Substitutions in a minibinder against UPF0102 protein MNODULE_17440

The target was the bacterial UPF0102 protein MNODULE_17440.

Target sequence: MSRRSPVTGAEGEKIAAEFLRKRGYRILERNFRNVLGEIDIIALDGKILVFVEVKARSGDRFGAPQFAVDARKQAKMSRVALAYLSRKKIAPSECRFDVVGIIRRPNGATSIEHLKDAFEGQETGRGC

Starting binder sequence: MTPEEKAIDIIRRIVEAMLAGDRKATLSVIAELERKIRETKSPSLRRFYKFQLMVAKRAAAKQ

A model of the two together, with the target as the first chain:
């Protein structure tokens, strides 16, 4: 019955990049990869260096749990992020790991959920 | 080397250890980061070392 293709990985990254750009982010890299792994998007939110995982889904389910990043993926992204910092020889004042979730609705519309600081919010969100 | 260059050099050493599969060296540089955090008096440099430590520990998890 579906008349529409699911959002591909490449389509998802393009959508996420445009979403971030519209919100004032400067895109520095797309599909940064090395032997340690890959990061979908690396961008600046002002002076904050942001490493972004893009996740694309189809359906009408609500909520962010489908965009959670497990510990193994967090470790992989962290290794790649360190490699990026080393290669670029930069010392940013702040870094962040985000998830951009893209949902293709049954009606063909696209919804975007941006989960800022998706790895760290649990422990430090209280009062620092 | 400037303090910032020293901090970037620590990142390079962690990355090199990870690429070589040398978990012992990786953990050794993580311990060095813990010492730097205690010893560094500059708040901004301490903040950068803390970020490095957090990311390095996450990167080293389950290796």
């Amino acid at each position: 019955m579906s008349r529409r293709s699911p959002v591909t990985g490449a389509e998802g990254e393009k959508i996420a990049a445009e979403f971030l750009r519209k919100r004032g982010y400067r895109i520095l890299e797309r599909n940064f990869r090395n032997v340690l792994g890959e990061i979908d998007i690396i961008a600046l939110d002002g002076k904050i260096l942001v490493f972004v995982e893009v996740k694309a889904r189809s359906g009408d389910r609500f909520g962010a749990p489908q965009f959670a990043v497990d510990a193994r993926k967090q470790a992989k992204m962290s290794r790649v992020a360190l490699a990026y910092l080393s290669r670029k020889k930069i010392a940013p004042s702040e870094c962040r790991f985000d998830v951009v979730g893209i949902i293709r609705r049954p009606n063909g519309a696209t919804s975007i959920e941006h989960l800022k600081d998706a790895f760290e919010g649990q422990e430090t969100g209280r009062g620092c | 080397m400037t303090p910032e260059e020293k901090a970037i050099d620590i990142i390079r050493r962690i990355v090199e250890a990870m690429l070589a599969g040398d978990r012992k060296a990786t953990l050794s540089v993580i311990a060095e980061l813990e010492r730097k955090i205690r010893e560094t008096k500059s708040p901004s440099l301490r903040r950068f070392y803390k970020f490095q430590l957090m990311v390095a520990k996450r990167a080293a998890a389950k290796q």

All structures and binding outcomes reported here were predicted by computation, and none was measured experimentally.

Trial 1. The starting design was the first baseline. L19->V shortened a side chain in binder helix 1 that rested against target loop residue L36. The predicted interaction was neither appreciably stronger nor weaker, and the baseline was retained. V19 had no persistent contact with the target, suggesting that the contact made by the longer leucine contributed little.

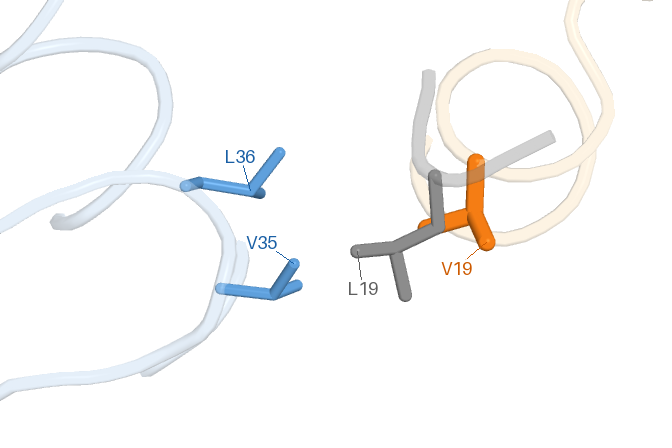
L19->V near target V35 and L36, with the old side chain in gray, the new one in orange and target residues in blue. These views use one predicted model apiece and draw its polar contacts as dashes; only those that persist from model to model count as bonds in the text.

Trial 2. I14->M replaced a helix 1 residue of the binder that only grazed target L82. With this substitution, predicted binding weakened sharply, and it was not kept. The variant could not be placed reliably on the target. The marginal contact of the original isoleucine did not explain so large an effect.

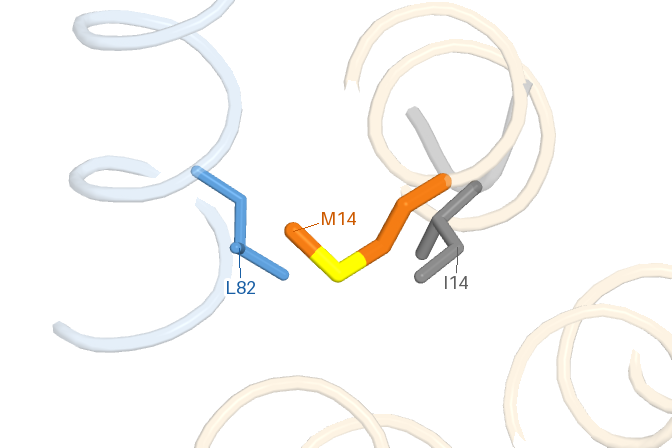
I14->M beside target L82, with the variant overlaid on the baseline pose.

Trial 3. I8->D + M54->K altered binder I8, which lay against the target loop formed by K89, I90 and A91, and binder M54 in helix 3, which contacted target E120. When the pair was introduced, modelled binding was greatly weakened, and the baseline stood. No dependable arrangement of the complex emerged. Stripping water from an aspartate to set it against a largely nonpolar patch was probably costly, although its effect could not be separated from that of the lysine.

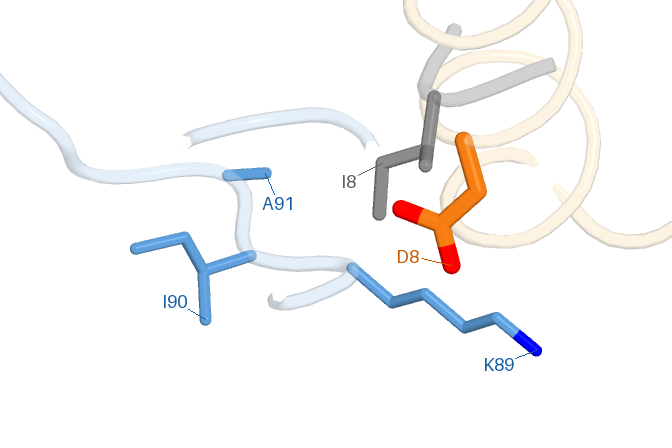
I8->D with target K89, I90 and A91, superimposed on the baseline pose.

Trial 4. I8->W + A59->M enlarged two binder residues. I8 had contacted target K89, I90 and A91, while A59 had sat against target S78 and R79, with a backbone hydrogen bond to the latter. The resulting complex was predicted to be much looser, and the pair was dropped. The binder's position became uncertain. Either larger side chain may have crowded its site, with the rigid tryptophan ring a plausible cause.

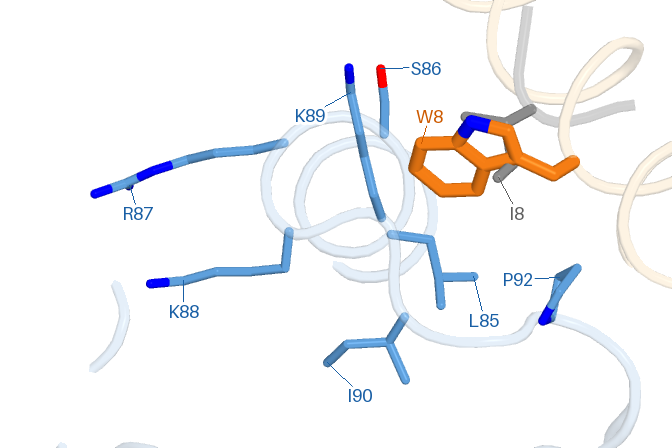
I8->W among target residues including L85, K89, I90 and P92.

Trial 5. M54->H + V55->N changed neighbours in binder helix 3, where M54 touched target E120 and V55 nestled against target S78, L82 and F97. Adding the pair was expected to make binding far weaker, and neither substitution was retained. No reliable binding geometry was obtained. A polar amide may have been a poor partner for the target's leucine and phenylalanine, which offer no side-chain hydrogen bonds, but the histidine could also have contributed.

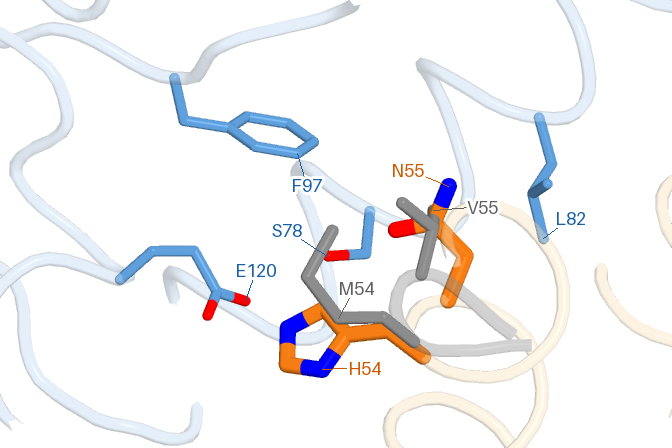
M54->H + V55->N with target S78, L82, F97 and E120, overlaid on the baseline pose.

Trial 6. I14->F + A59->V replaced binder I14, in faint contact with target L82, and binder A59, which adjoined target S78 and R79. Relative to the baseline, the pair made the predicted interaction stronger, and this variant became the new baseline. F14 now packed against target L82, and V59 kept both of the alanine's neighbours, though not its backbone hydrogen bond. Binder M18 also reached target L36, and binder R58 gained a hydrogen bond to target S78. Fuller nonpolar coverage of the target helix was a likely reason, but neither substitution was tested alone.

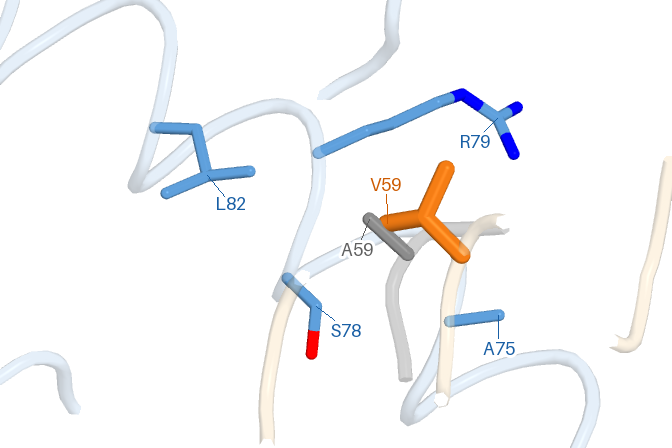
A59->V facing target A75, S78, R79 and L82.

Trial 7. I8->M + V59->Y acted at opposite ends of the interface, where binder I8 met target K89, I90 and A91 and binder V59 met target S78 and R79. With these substitutions, computed binding weakened, so the baseline was kept. M8 touched target K88 and A91, and Y59 touched only target R79. Each longer side chain had lost part of its predecessor's footprint, which suggested that a compact residue fitted at least one site better.

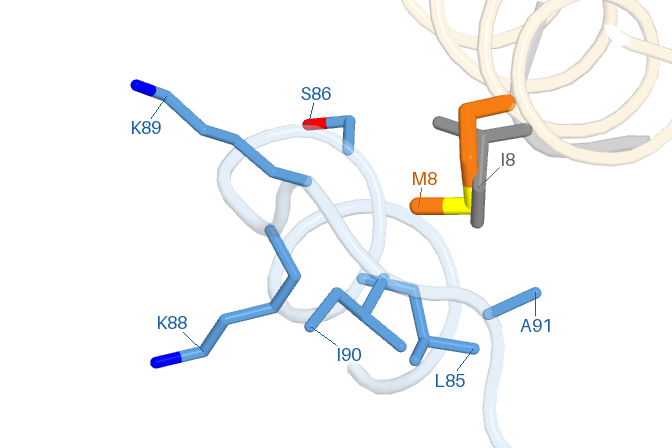
I8->M near target residues including K88, K89, I90 and A91.

Trial 8. R12->P + S44->D replaced binder R12, which brushed target S86 from helix 1, and binder S44, which contacted target S93 from helix 3. When both were introduced, predicted binding was severely weakened, and they were discarded. The complex had no well-defined arrangement. Proline lacks the backbone amide hydrogen needed within a helix and may have distorted helix 1, although a penalty from the aspartate could not be excluded.

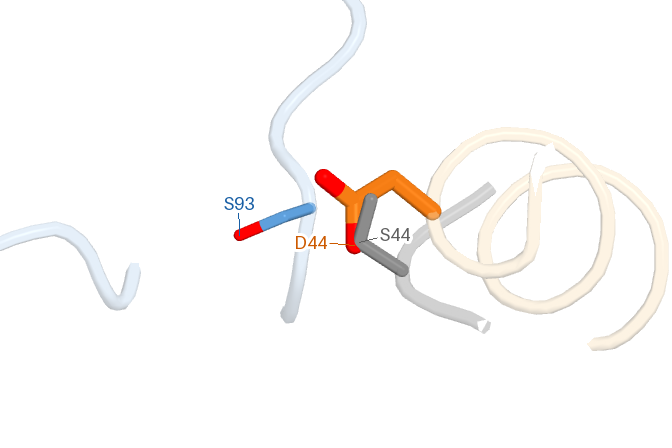
S44->D beside target S93.

Trial 9. I8->F placed an aromatic ring where the binder's isoleucine lay against target K89, I90 and A91. The complex was predicted to be far looser than with the baseline, which was retained. F8 kept those neighbours and added target L85, but binder E4 and F48 both lost contact with target A91. The ring may have wedged the target loop away from the rest of the binder, offsetting its own additional packing.

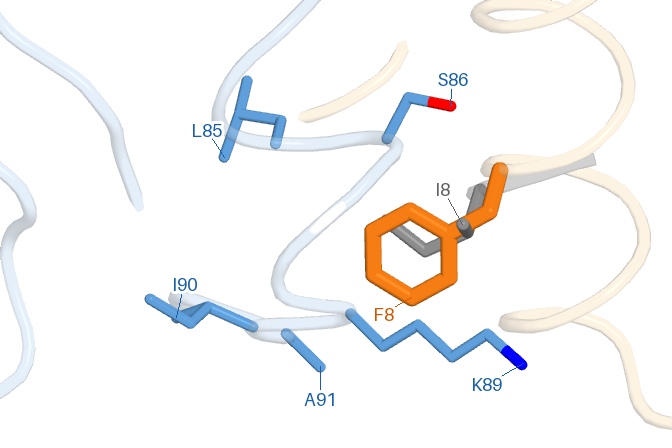
I8->F with target L85, S86, K89, I90 and A91.

Trial 10. F48->Q removed a ring in binder helix 3 that covered target L85, A91 and P92. This substitution was expected to make binding much weaker and was not carried forward. Q48 formed a hydrogen bond to the backbone of target P92, and binder R47 gained a salt bridge with target E94, while binder I8 lost target K89 and I90. The new polar interactions apparently could not replace hydrophobic packing along this loop.

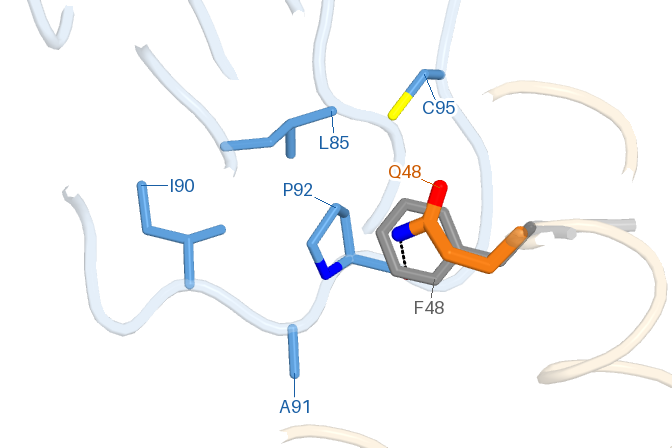
F48->Q with target L85, I90, A91, P92 and C95.

Trial 11. R58->D reversed a charge in binder helix 3. The arginine had hydrogen-bonded to target Q74 and S78 and lain against target Q74, A75 and F119. Relative to the baseline, the substitution made the predicted interaction much stronger, and the variant became the baseline. D58 formed a salt bridge with target R79. Packing also readjusted, with binder V15 reaching target A83 in place of L82 and binder F51 reaching target S78 in place of C95. Exchanging a like charge for an opposite one near target R79 probably outweighed the lost arginine contacts.

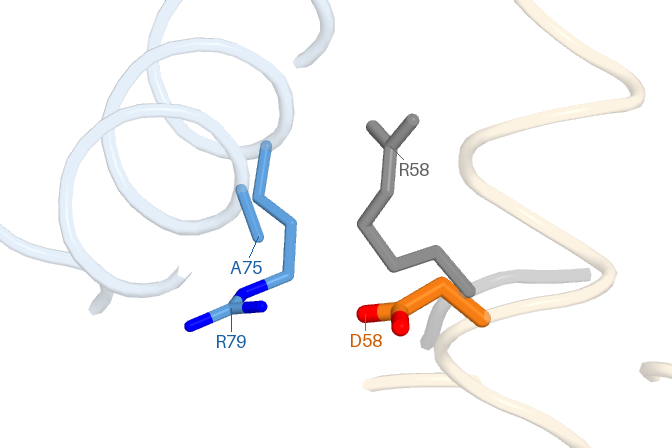
R58->D with target A75 and R79, with the previous binder overlaid on the new pose.

Trial 12. R47->L replaced a binder helix 3 arginine that had only glancing contacts with target S93, R126, G127 and C128. With leucine there, modelled binding weakened greatly, and the baseline was unchanged. The variant had no trustworthy placement on the target. The arginine's light contacts did not account for the size of the loss, although its charge may have mattered at longer range.

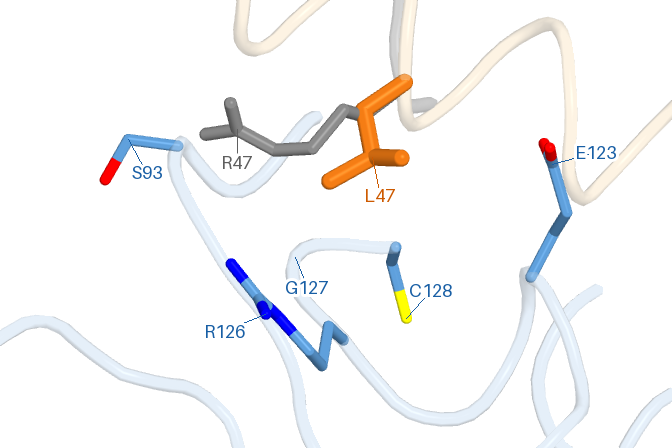
R47->L with target S93, E123, R126, G127 and C128, superimposed on the baseline pose.

Trial 13. K50->Q + M54->T altered binder K50, which skimmed target E123, and binder M54, which in this baseline rested on target T124. When the pair was introduced, predicted binding was markedly weakened, and it was set aside. The binder adopted a different pose, in which neither new residue held a steady contact. Loss of a positive charge near the glutamate, loss of methionine packing, or threonine's lower helix propensity could each have played a part.

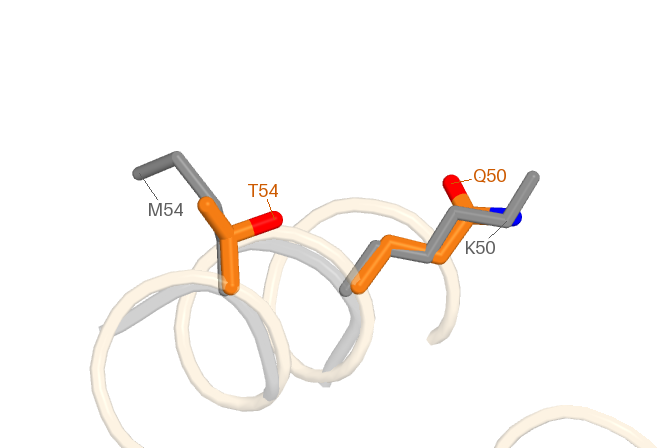
K50->Q + M54->T, with the baseline binder overlaid on the new pose.

Trial 14. I11->N put a polar side chain in binder helix 1, where isoleucine contacted target L82 and S86. The complex was predicted to be tighter, and the variant was adopted as the baseline. N11 still lay against target L82 and also hydrogen-bonded to its backbone, while binder V15 gained contacts with target L82 and S86. Asparagine probably suited this site because its amide found a partner while preserving packing on the target helix.

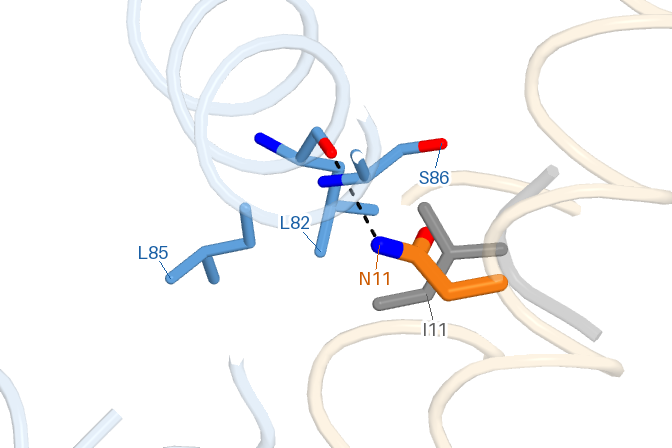
I11->N facing target L82, L85 and S86.

Trial 15. F48->I + V55->S reduced two side chains in binder helix 3. F48 had covered target L85, A91 and P92, and V55 had contacted target S78, R79 and L82. Adding both was expected to make binding far weaker, and the baseline stood. The binder shifted, neither new residue maintained a contact, and binder S44 and R47 disengaged from target S93. Reducing nonpolar bulk at two points along the helix likely left it poorly anchored.

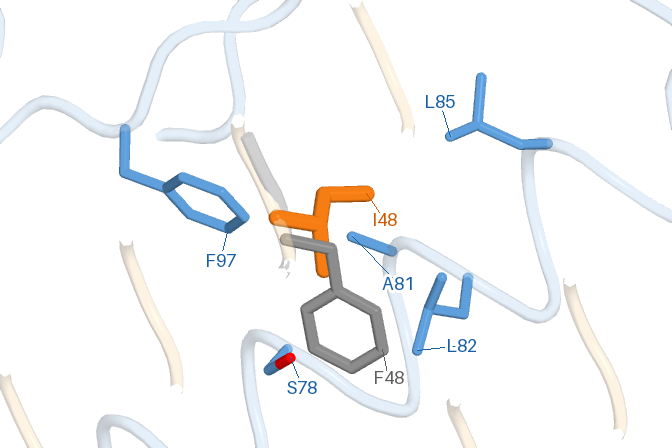
F48->I with target S78, A81, L82, L85 and F97, with the baseline binder overlaid on the new pose.

Trial 16. F48->I alone replaced the binder ring that lay over target L85, A91 and P92. Relative to the baseline, it made the computed interaction weaker and was not kept. I48 touched target P92 and S93 but no longer reached L85 or A91, and binder R47 lost its hydrogen bond to the target S93 backbone. Together with trial 10, this suggested that the site needed the ring's breadth as well as its hydrophobicity. The loss was smaller than in trial 15, implying that V55->S had added to the penalty there.

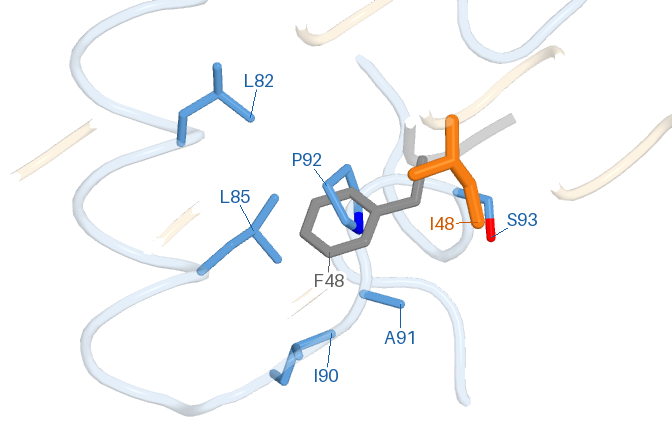
F48->I among target residues including L85, A91, P92 and S93.

Trial 17. I8->V removed one carbon from the binder side chain facing target K89, I90 and A91. With valine, predicted binding held about steady, and the baseline kept its isoleucine. V8 retained the same target neighbours. In light of trial 9, a compact, beta-branched nonpolar residue appeared sufficient for this loop and better suited to it than a ring.

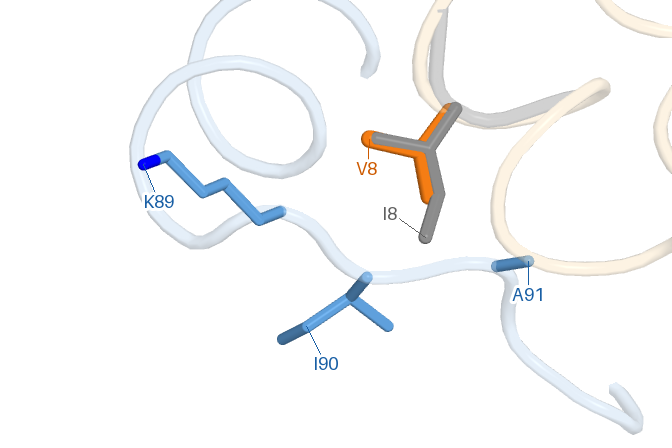
I8->V against target K89, I90 and A91.

Trial 18. A61->P changed a residue near the end of binder helix 3 that had no lasting contact with the target. When it was introduced, modelled binding was left essentially unchanged, and the baseline was retained. P61 likewise made no regular contact. Any disturbance from proline so close to the C terminus probably spared the main binding surface.

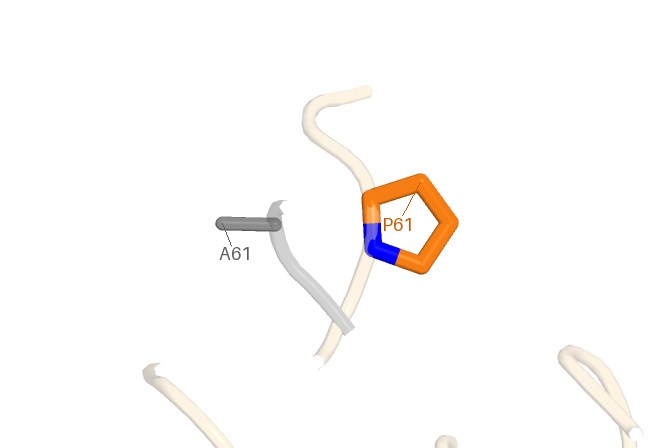
A61->P, with no target residue near enough to be shown.

Trial 19. N11->F + M18->Y introduced two aromatic residues into binder helix 1. N11 had packed against target L82 and hydrogen-bonded to its backbone, while M18 had spanned target L36 and R79. The complex was predicted to be much looser, and the pair was rejected. No reliable pose was found. The phenylalanine side chain could not supply the asparagine's hydrogen bond, and either ring may have crowded the target helix, but their effects were not separated.

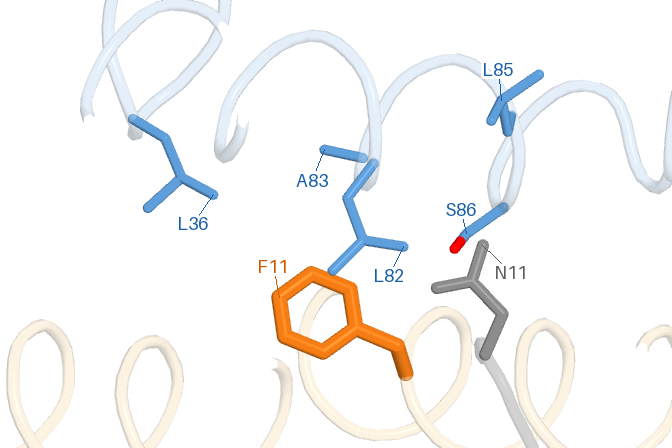
N11->F with target L36, L82, A83, L85 and S86.

The best design overall was the baseline established in trial 14, which carried I11->N + I14->F + R58->D + A59->V. It was predicted to bind far more strongly than the starting design, and its interface was modelled with confidence.

Final binder sequence: MTPEEKAIDINRRFVEAMLAGDRKATLSVIAELERKIRETKSPSLRRFYKFQLMVAKDVAAKQ

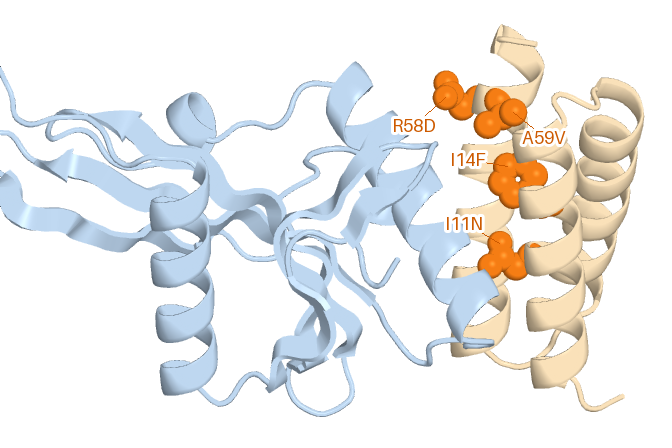
The whole final complex, with the target in pale blue, the binder in pale orange and the side chains that differ from the start as orange spheres.

The predictions favoured a binder that covered the target helix from S78 to S86 with mostly nonpolar side chains. Target L82 was central, contacted by binder N11, F14, V15, F51, Q52 and V55, with F51 also reaching target strand residues C95 and F97. Binder F14 and V59 were favoured as a pair, and binder M18 linked target L36 and R79. Two polar residues were individually preferred where each had a specific partner: asparagine at binder position 11 for the target L82 backbone and, with the larger gain, aspartate at position 58 for target R79. Along the target loop from K89 to S93, the predictions favoured a compact isoleucine or valine at binder position 8, a phenylalanine ring at 48 and arginine over leucine at 47.

The predictions disfavoured an aromatic ring at binder position 8, methionine at 14, a smaller or polar residue at 48 and a positive charge at 58. Polar replacements at 54 or 55, long side chains at 59 and proline within helix 1 also fared poorly, although these were tested only alongside other substitutions. Valine at binder position 19 and proline at 61 were tolerated without predicted benefit.